# Side-chain replacements in a minibinder for a Strongyloides protease subunit

The target is mitochondrial inner membrane protease subunit 2 from Strongyloides.

Target sequence: MAKKVVKYSFIAFLSGTFIVDRIGFPTTVVGCSMEPTLNGISRRDSYFTVKDIVWINRIKRNPQKSDIIAFIHPNNRNVLMIKRVIGIEGERKRFPKINDGRYFQIPQNFLCVGSDNKIKNISSDSYNFGPIPKGLVIGTATHIIWPPSRWGKLI

Starting binder sequence: SDDDEFEKKLKKALKKYGDDGYDPSSDSDQELKTNFGIVLKAYLDPDLEDDDPETYKKLGKVYTRLRKELQKRTGKTYGELFFEAMEN

Here is the predicted structure of the unmutated complex.
Amino acid sequence: MAKKVVKYSFIAFLSGTFIVDRIGFPTTVVGCSMEPTLNGISRRDSYFTVKDIVWINRIKRNPQKSDIIAFIHPNNRNVLMIKRVIGIEGERKRFPKINDGRYFQIPQNFLCVGSDNKIKNISSDSYNFGPIPKGLVIGTATHIIWPPSRWGKLI
Amino acid sequence: SDDDEFEKKLKKALKKYGDDGYDPSSDSDQELKTNFGIVLKAYLDPDLEDDDPETYKKLGKVYTRLRKELQKRTGKTYGELFFEAMEN
């Protein structure tokens, strides 16, 4: 067994972990909450659902309004969510399902996230769990990188 | 200053709840809610992940631990705990 094969395998592993930690990584989008932006409009007669793969950019440190972000679910650390930033610090947002439906000014370094899918009743966004701390943000989804028919920059 | 006082409270909470052997069963609901608010507000700083990754990792651990204990005692969601922490 050649020492060079072991050495280069170890270097490749370390380089891969650095890229994921500091630059970015691909992830599969699961679910319908970001339709039609992600996963397109599902067809009811389809036997095969094509899931988008997006690039998560970890270099961007301060998500902006309208960015699509990946973040850790505030109630479950094992769940990664992908939603759109619909509110930033200083803005006032109404939370109909919590805080007695009152307006609340988004605190410094918090964000509100929402789903692009306006047809389905989506329960896993800030209208249900309130503002989230920026520390839960993993990165910004910048591109659809698969499938080729949907390839492009996210807006 | 307020920043110094907050930082002292944060360090105390991280030391206390970052210890795997500590049993929070003796803490009052109010003490847990206060420390949850402190940790929640601190977990916000994205620069900390680069500047002090060990403290940032500990913040995530302590956030999860305090959230789970408060949810166990109260049955409340993150959103309910968030609004309580921010109104006080």
């Amino acid at each position: 067994m050649a020492k060079k094969v072991v050495k280069y395998s170890f270097i490749a592993f370390l380089s891969g972990t650095f890229i994921v930690d500091r630059i970015g990584f691909p992830t599969t989008v699961v679910g319908c909450s970001m339709e039609p932006t992600l996963n397109g409009i599902s067809r009811r007669d389809s036997y095969f659902t094509v899931k988008d793969i997006v690039w998560i950019n970890r270099i961007k440190r301060n998500p902006q309004k309208s960015d699509i972000i990946a973040f850790i679910h505030p109630n479950n650390r094992n769940v990664l969510m992908i939603k759109r930033v619909i509110g930033i610090e200083g803005e006032r947002k109404r939370f109909p399902k919590i805080n007695d439906g009152r307006y609340f000014q988004i605190p410094q370094n918090f964000l509100c996230v929402g789903s692009d899918n306006k047809i389905k009743n989506i329960s896993s966004d800030s209208y249900n769990f309130g503002p989230i701390p920026k520390g839960l943000v993993i990165g910004t989804a910048t591109h659809i990188i698969w499938p080729p028919s949907r390839w492009g920059k996210l807006i | 200053s307020d920043d110094d006082e907050f930082e002292k409270k944060l360090k105390k909470a991280l030391k206390k709840y970052g210890d795997d052997g500590y049993d929070p069963s003796s803490d009052s609901d109010q003490e847990l809610k206060t420390n949850f608010g402190i940790v929640l507000k601190a977990y916000l700083d994205p620069d900390l992940e680069d500047d002090d990754p060990e403290t940032y990792k500990k913040l995530g651990k302590v956030y999860t631990r305090l959230r789970k204990e408060l949810q166990k005692r109260t049955g409340k969601t993150y959103g309910e705990l968030f609004f309580e922490a921010m109104e006080n």

All structures and outcomes here are computed predictions, and none has been measured in an experiment.

## Helix 4 and the target surface around Phe104

Step 1. Is the binder replacement Met86Asp positive, negative or null for affinity?

Prediction: Negative, most likely. In the starting design, Met86 sits in helix 4 and rests against the target's Phe104 and Phe110. With aspartate there, the binder has no reliable modelled position. A short, charged side chain is probably a poor partner for two oily rings. The starting design remains the running best.

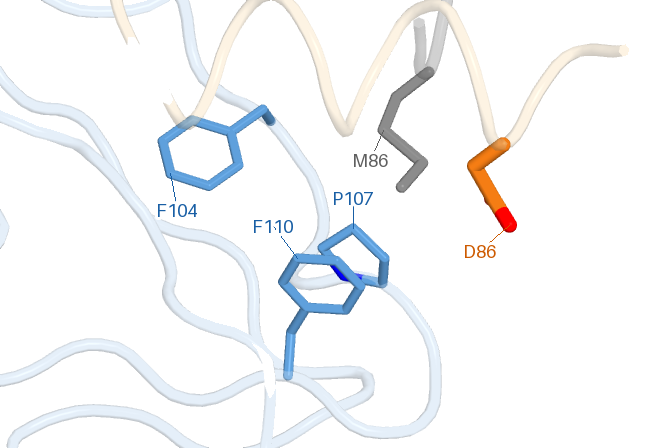
Met86Asp, with the old side chain in gray, the new one in orange, and target residues Phe104, Pro107 and Phe110 in blue. Throughout, dashed lines are the polar contacts of just the one model drawn; the text counts only contacts that most of the models share.

Step 2. Should the Glu87Asn variant bind the target worse than the running best?

Prediction: No, about the same. Glu87 in helix 4 forms a salt bridge with the target's Arg102, whereas asparagine hydrogen-bonds to the target's Asn99. The binder's Pro46 and Asp47 also gain contact with target Arg61. The new contacts may offset the lost charge pair, and the replacement is not carried forward.

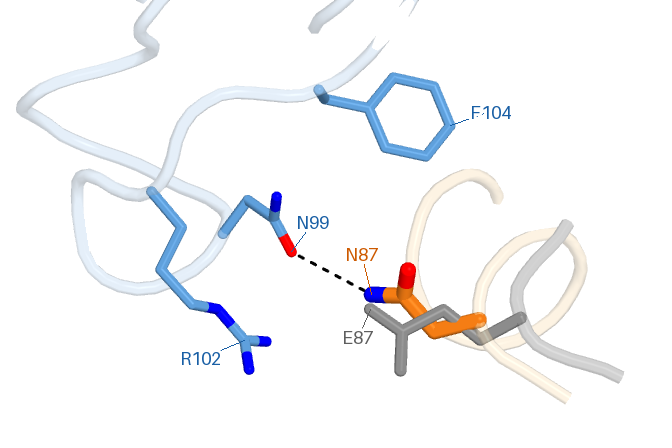
Glu87Asn beside target residues Asn99, Arg102 and Phe104.

Step 3. Is Gly79Tyr deleterious to binding?

Prediction: Yes, deleterious. Gly79 in helix 4 only grazes the target's Ile98 and Phe129, and the tyrosine variant cannot be placed with confidence. Having no side chain may let the helix lie close to the target here, leaving too little room for a ring. Glycine stays.

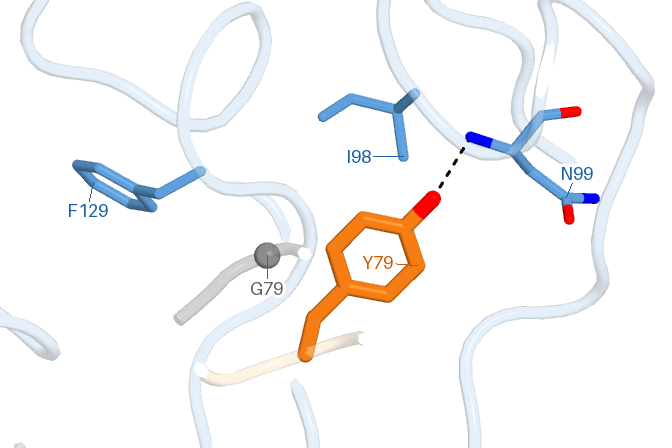
Gly79Tyr with the target's Ile98, Asn99 and Phe129.

Step 4. Would Phe82Trp be a gain or a loss for binding?

Prediction: A loss. Phe82 in helix 4 nestles among the target's Phe104, Pro107, Phe110 and Pro131. Tryptophan is also aromatic, yet it leaves the bound arrangement uncertain. Its double ring may be too large for this nonpolar pocket, and it is not kept.

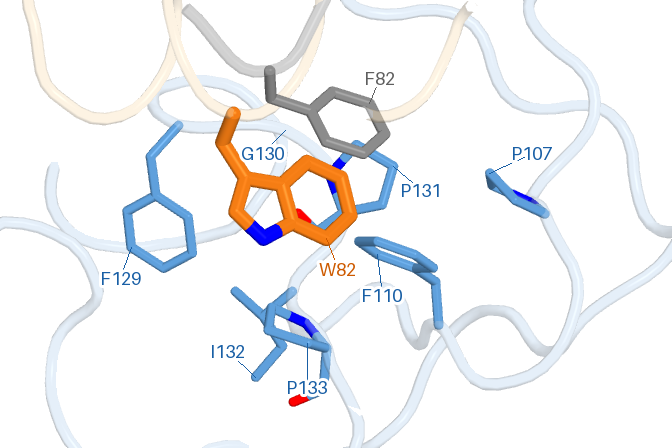
Phe82Trp laid onto the earlier design's pose, with target residues including Pro107, Phe110, Pro131 and Pro133.

Step 5. What happens to binding with Phe82Gln?

Prediction: Binding decreases. The model no longer settles on a clear complex. Glutamine offers a flexible, polar amide to the same target phenylalanines and prolines, and probably cannot stand in for a flat hydrophobic face. The running best is still the starting design.

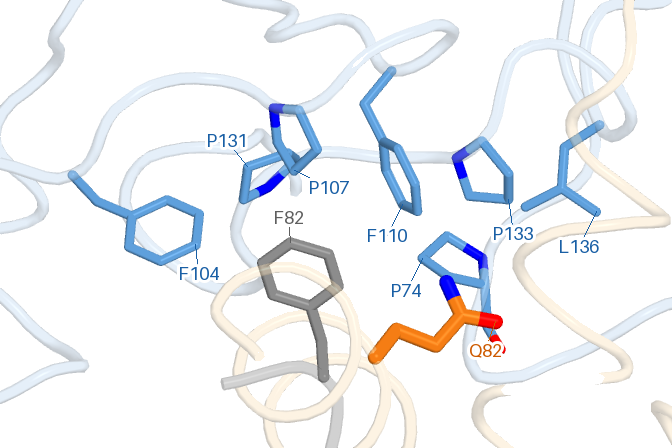
Phe82Gln superimposed on the earlier design's pose, with target residues including Phe104, Pro107, Phe110 and Pro131.

## Position 60 in helix 3

Step 6. How does Gly60Leu rate for affinity: positive, negative or null?

Prediction: Positive, most likely. Gly60 reaches the target's Arg77 through a backbone hydrogen bond. Leucine instead lies against that arginine, and the binder's Tyr56 gains packing against target Gly135. The added side chain plausibly fills spare space, and leucine also generally suits a helix better than glycine. This variant becomes the running best.

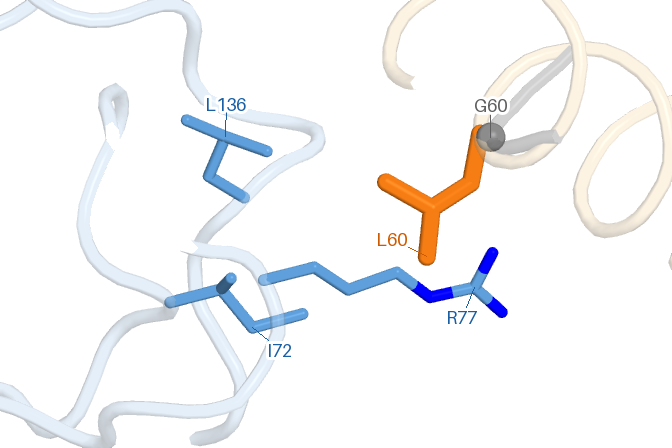
Gly60Leu near target residues Ile72, Arg77 and Leu136.

## Pro46 and the helix 4 phenylalanines

Step 7. Should Pro46Asp + Phe83Ile bind worse than the running best?

Prediction: Yes, far worse. The binder's loop residue Pro46 touches target Asn109, while Phe83 in helix 4 fits among the target's Phe95, Ile98, Asn99, Phe104, Gly130 and Pro131. The double variant has no dependable placement. Losing such a well-surrounded ring is a plausible cause, but neither replacement is tested alone, so the blame cannot be assigned. Both are dropped.

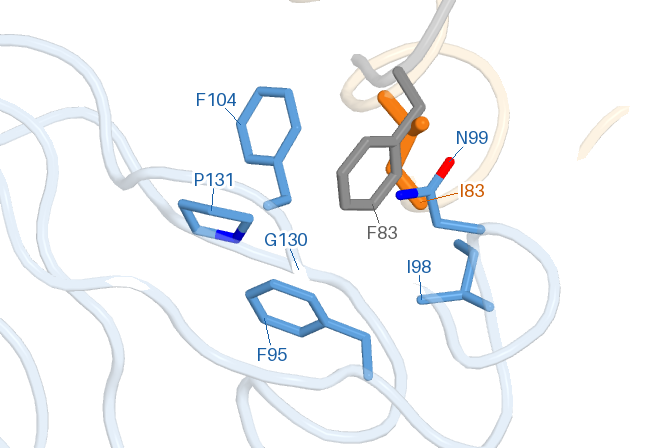
Phe83Ile laid onto the earlier design's pose, among target residues Phe95, Ile98, Asn99, Phe104, Gly130 and Pro131.

Step 8. Does Phe82Ala harm binding to the target?

Prediction: Yes, severely. Alanine leaves only a methyl group where the ring met the target's Phe104, Pro107, Phe110 and Pro131, and no convincing complex emerges. Taken with tryptophan and glutamine, this suggests that the pocket needs both a nonpolar occupant and a close match in size. Phe82 stays.

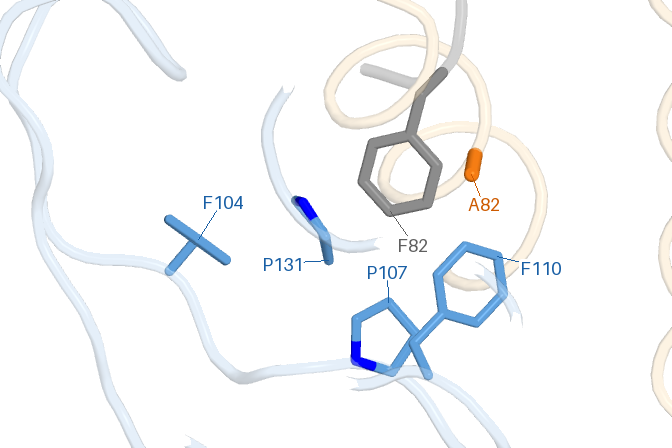
Phe82Ala with target residues Phe104, Pro107, Phe110 and Pro131.

## Around target residues 133 to 136

Step 9. Would Tyr43Leu + Tyr63Phe be a gain or a loss for binding?

Prediction: A large gain. In the running best, Tyr43 of helix 2 lies against the target's Pro133 and Gly135. Leucine there contacts target Phe110 and Pro133 and makes a backbone hydrogen bond to target Asn109. In helix 3, Tyr63 hydrogen-bonds to the backbone of target Pro74, while phenylalanine, lacking the hydroxyl, leans on target Pro133 and Leu136.

Nearby contacts shift too. The binder's Leu44, Pro46 and Leu60 pick up the target's Pro107, Gln108 and Gly135, respectively. Leu44 gives up packing with target Gln108 and a backbone hydrogen bond to target Asn109, and binder Gln71 loses its hydrogen bond to target Asn75. Smaller, less polar side chains may seat better on this largely hydrophobic surface, although the credit belongs to the pair. Both join Gly60Leu in the running best.

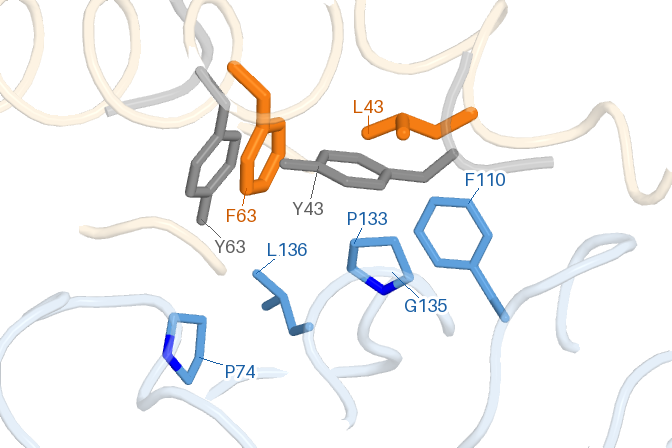
Tyr43Leu + Tyr63Phe with the target's Pro74, Phe110, Pro133, Gly135 and Leu136.

Step 10. What happens to binding when Glu49Leu is introduced?

Prediction: Binding increases. Glu49, in a binder loop, forms a salt bridge with target Arg61, whereas leucine lies against target Lys134. Binder Leu60 gains contact with target Pro133 and Leu136, and binder Met86 with target Pro107. Meanwhile, the binder's Leu43 and Phe63 let go of target Pro133, and its Thr64 of target Arg77.

Lysine has a long hydrocarbon stem, and covering it may be worth more than a salt bridge that competes with water. Glu49Leu is carried forward.

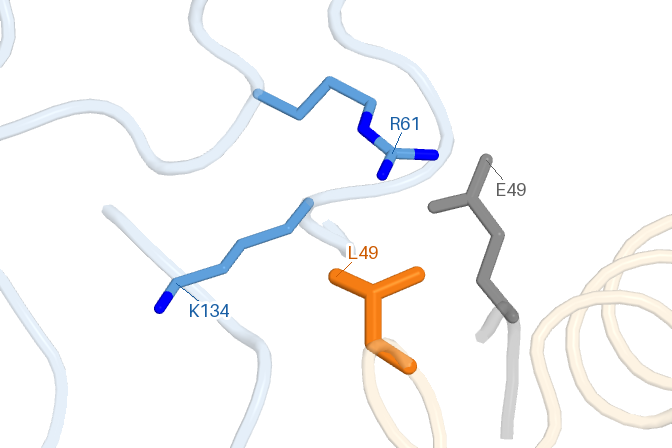
Glu49Leu with target residues Arg61 and Lys134.

## Contacts across helices 2, 3 and 4

Step 11. Is Lys68Ala + Phe82Tyr positive, negative or null for affinity?

Prediction: Strongly negative, most likely. Lys68 in helix 3 has no consistent contact with the target, while Phe82 still occupies the pocket of target Phe104, Pro107, Phe110 and Pro131. With both replaced, the binder's position becomes uncertain. A hydroxyl forced into that nonpolar pocket would fit the other losses at position 82, but Lys68Ala may contribute too. Neither is kept.

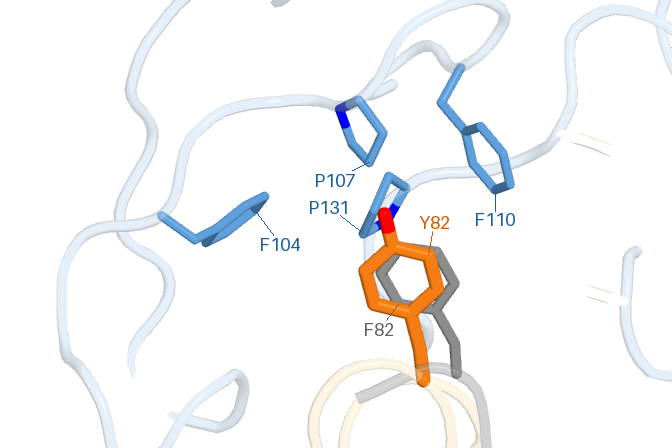
Phe82Tyr among the target's Phe104, Pro107, Phe110 and Pro131.

Step 12. Should Thr77Gln + Glu87Asp bind worse than the running best?

Prediction: No, about the same. The binder's loop residue Thr77 only brushes target Asn75, while glutamine rests against it and adds a hydrogen bond. Aspartate at binder position 87 preserves the salt bridge with target Arg102, and binder Tyr78 loses contact with target Ile132. These changes may cancel or simply matter little. The running best is unchanged.

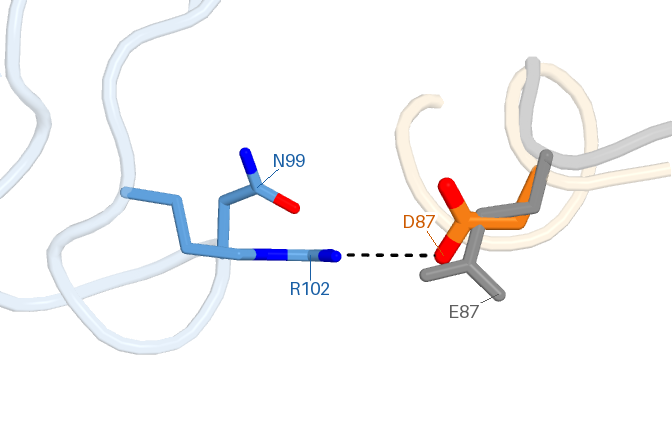
Glu87Asp beside target residues Asn99 and Arg102.

Step 13. Is Leu40Phe deleterious to binding?

Prediction: Yes, deleterious. Leucine and phenylalanine at this helix 2 position both contact target Phe110. Binder Gln71 regains its hydrogen bond to target Asn75, but the binder's Leu60, Arg67 and Phe83 lose packing against the target's Leu136, Asn75 and Gly130, respectively. The bulkier ring may nudge the other helices out of place. Leu40 stays.

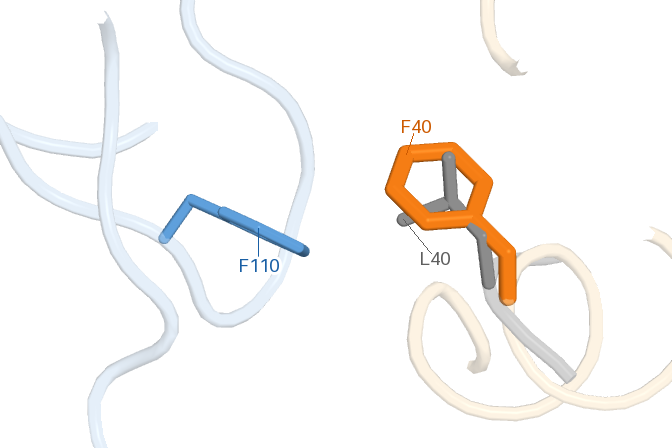
Leu40Phe next to the target's Phe110.

Step 14. Would Thr64Asp be a gain or a loss for binding?

Prediction: Neither one. Thr64 in helix 3 has no lasting target contact in the running best. Aspartate lies against target Arg77 and forms a salt bridge with it, while the binder's Leu60, Arg67 and Tyr78 lose packing against the target's Leu136, Asn75 and Ile132, respectively. The charge pair may do no more than repay those losses, and it is not carried forward.

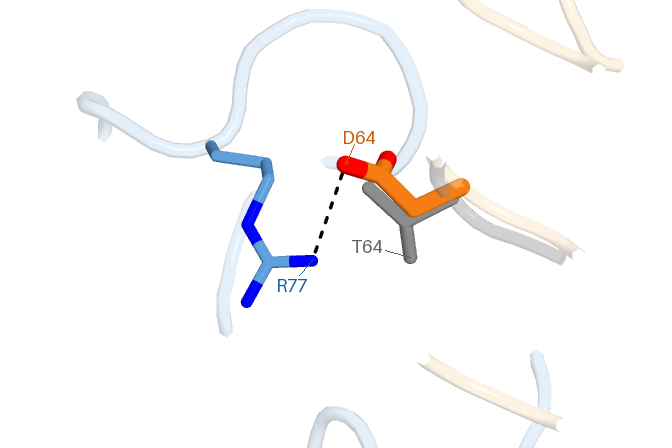
Thr64Asp with target residue Arg77.

Step 15. What does Tyr56Trp do to binding?

Prediction: Binding decreases sharply. Tyr56 in helix 3 rests on target Gly135 and hydrogen-bonds to its backbone, whereas tryptophan holds no steady contact. The binder's Leu43 and Asp45 also lose their backbone hydrogen bonds to target Asn109, and its Leu49 leaves target Lys134. Tyrosine's shape and hydroxyl probably help anchor this whole region, and Tyr56 is retained.

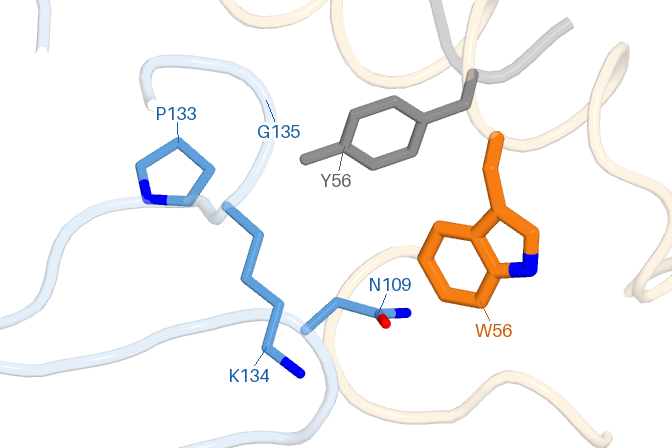
Tyr56Trp with target residues Asn109, Pro133, Lys134 and Gly135.

## The whole interface

The best design overall carries Tyr43Leu + Glu49Leu + Gly60Leu + Tyr63Phe. It is predicted to bind far better than the start, and its interface is modelled with confidence.

Final binder sequence: SDDDEFEKKLKKALKKYGDDGYDPSSDSDQELKTNFGIVLKALLDPDLLDDDPETYKKLLKVFTRLRKELQKRTGKTYGELFFEAMEN

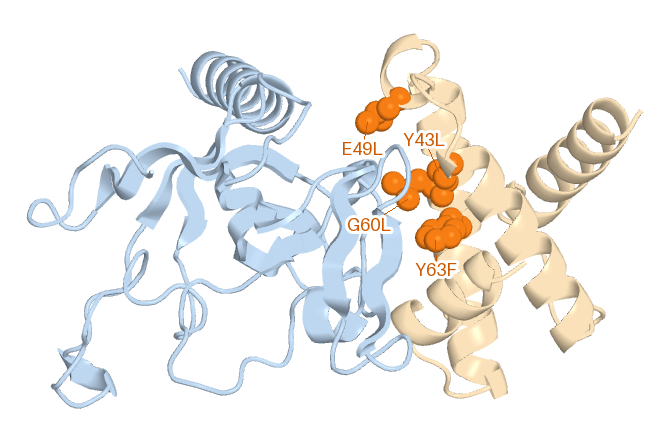
The final complex, with the target in pale blue, the binder in pale orange, and side chains that differ from the start as orange spheres.

The predictions favor a closely fitted hydrophobic face on binder helix 4. Phe82 fills the pocket between the target's phenylalanines and prolines, supported by Tyr78, Phe83 and Met86, with glycine preferred over tyrosine at 79. Elsewhere on the binder, they favor leucine at 40, 49 and 60, and Leu43 together with Phe63.

Among the binder's polar contacts, Tyr56 and its hydrogen bond to the backbone of target Gly135 look most worth preserving. Binder Arg67 also bonds to the target backbone, at Pro74 and Asn75, though no step tests it. Position 87 appears tolerant of other polar side chains, and an added salt bridge at 64 brings no predicted benefit.

The predictions argue against charge at binder position 86, against larger side chains at 40, 56 and 79, and above all against enlarging, shrinking or adding polarity to Phe82.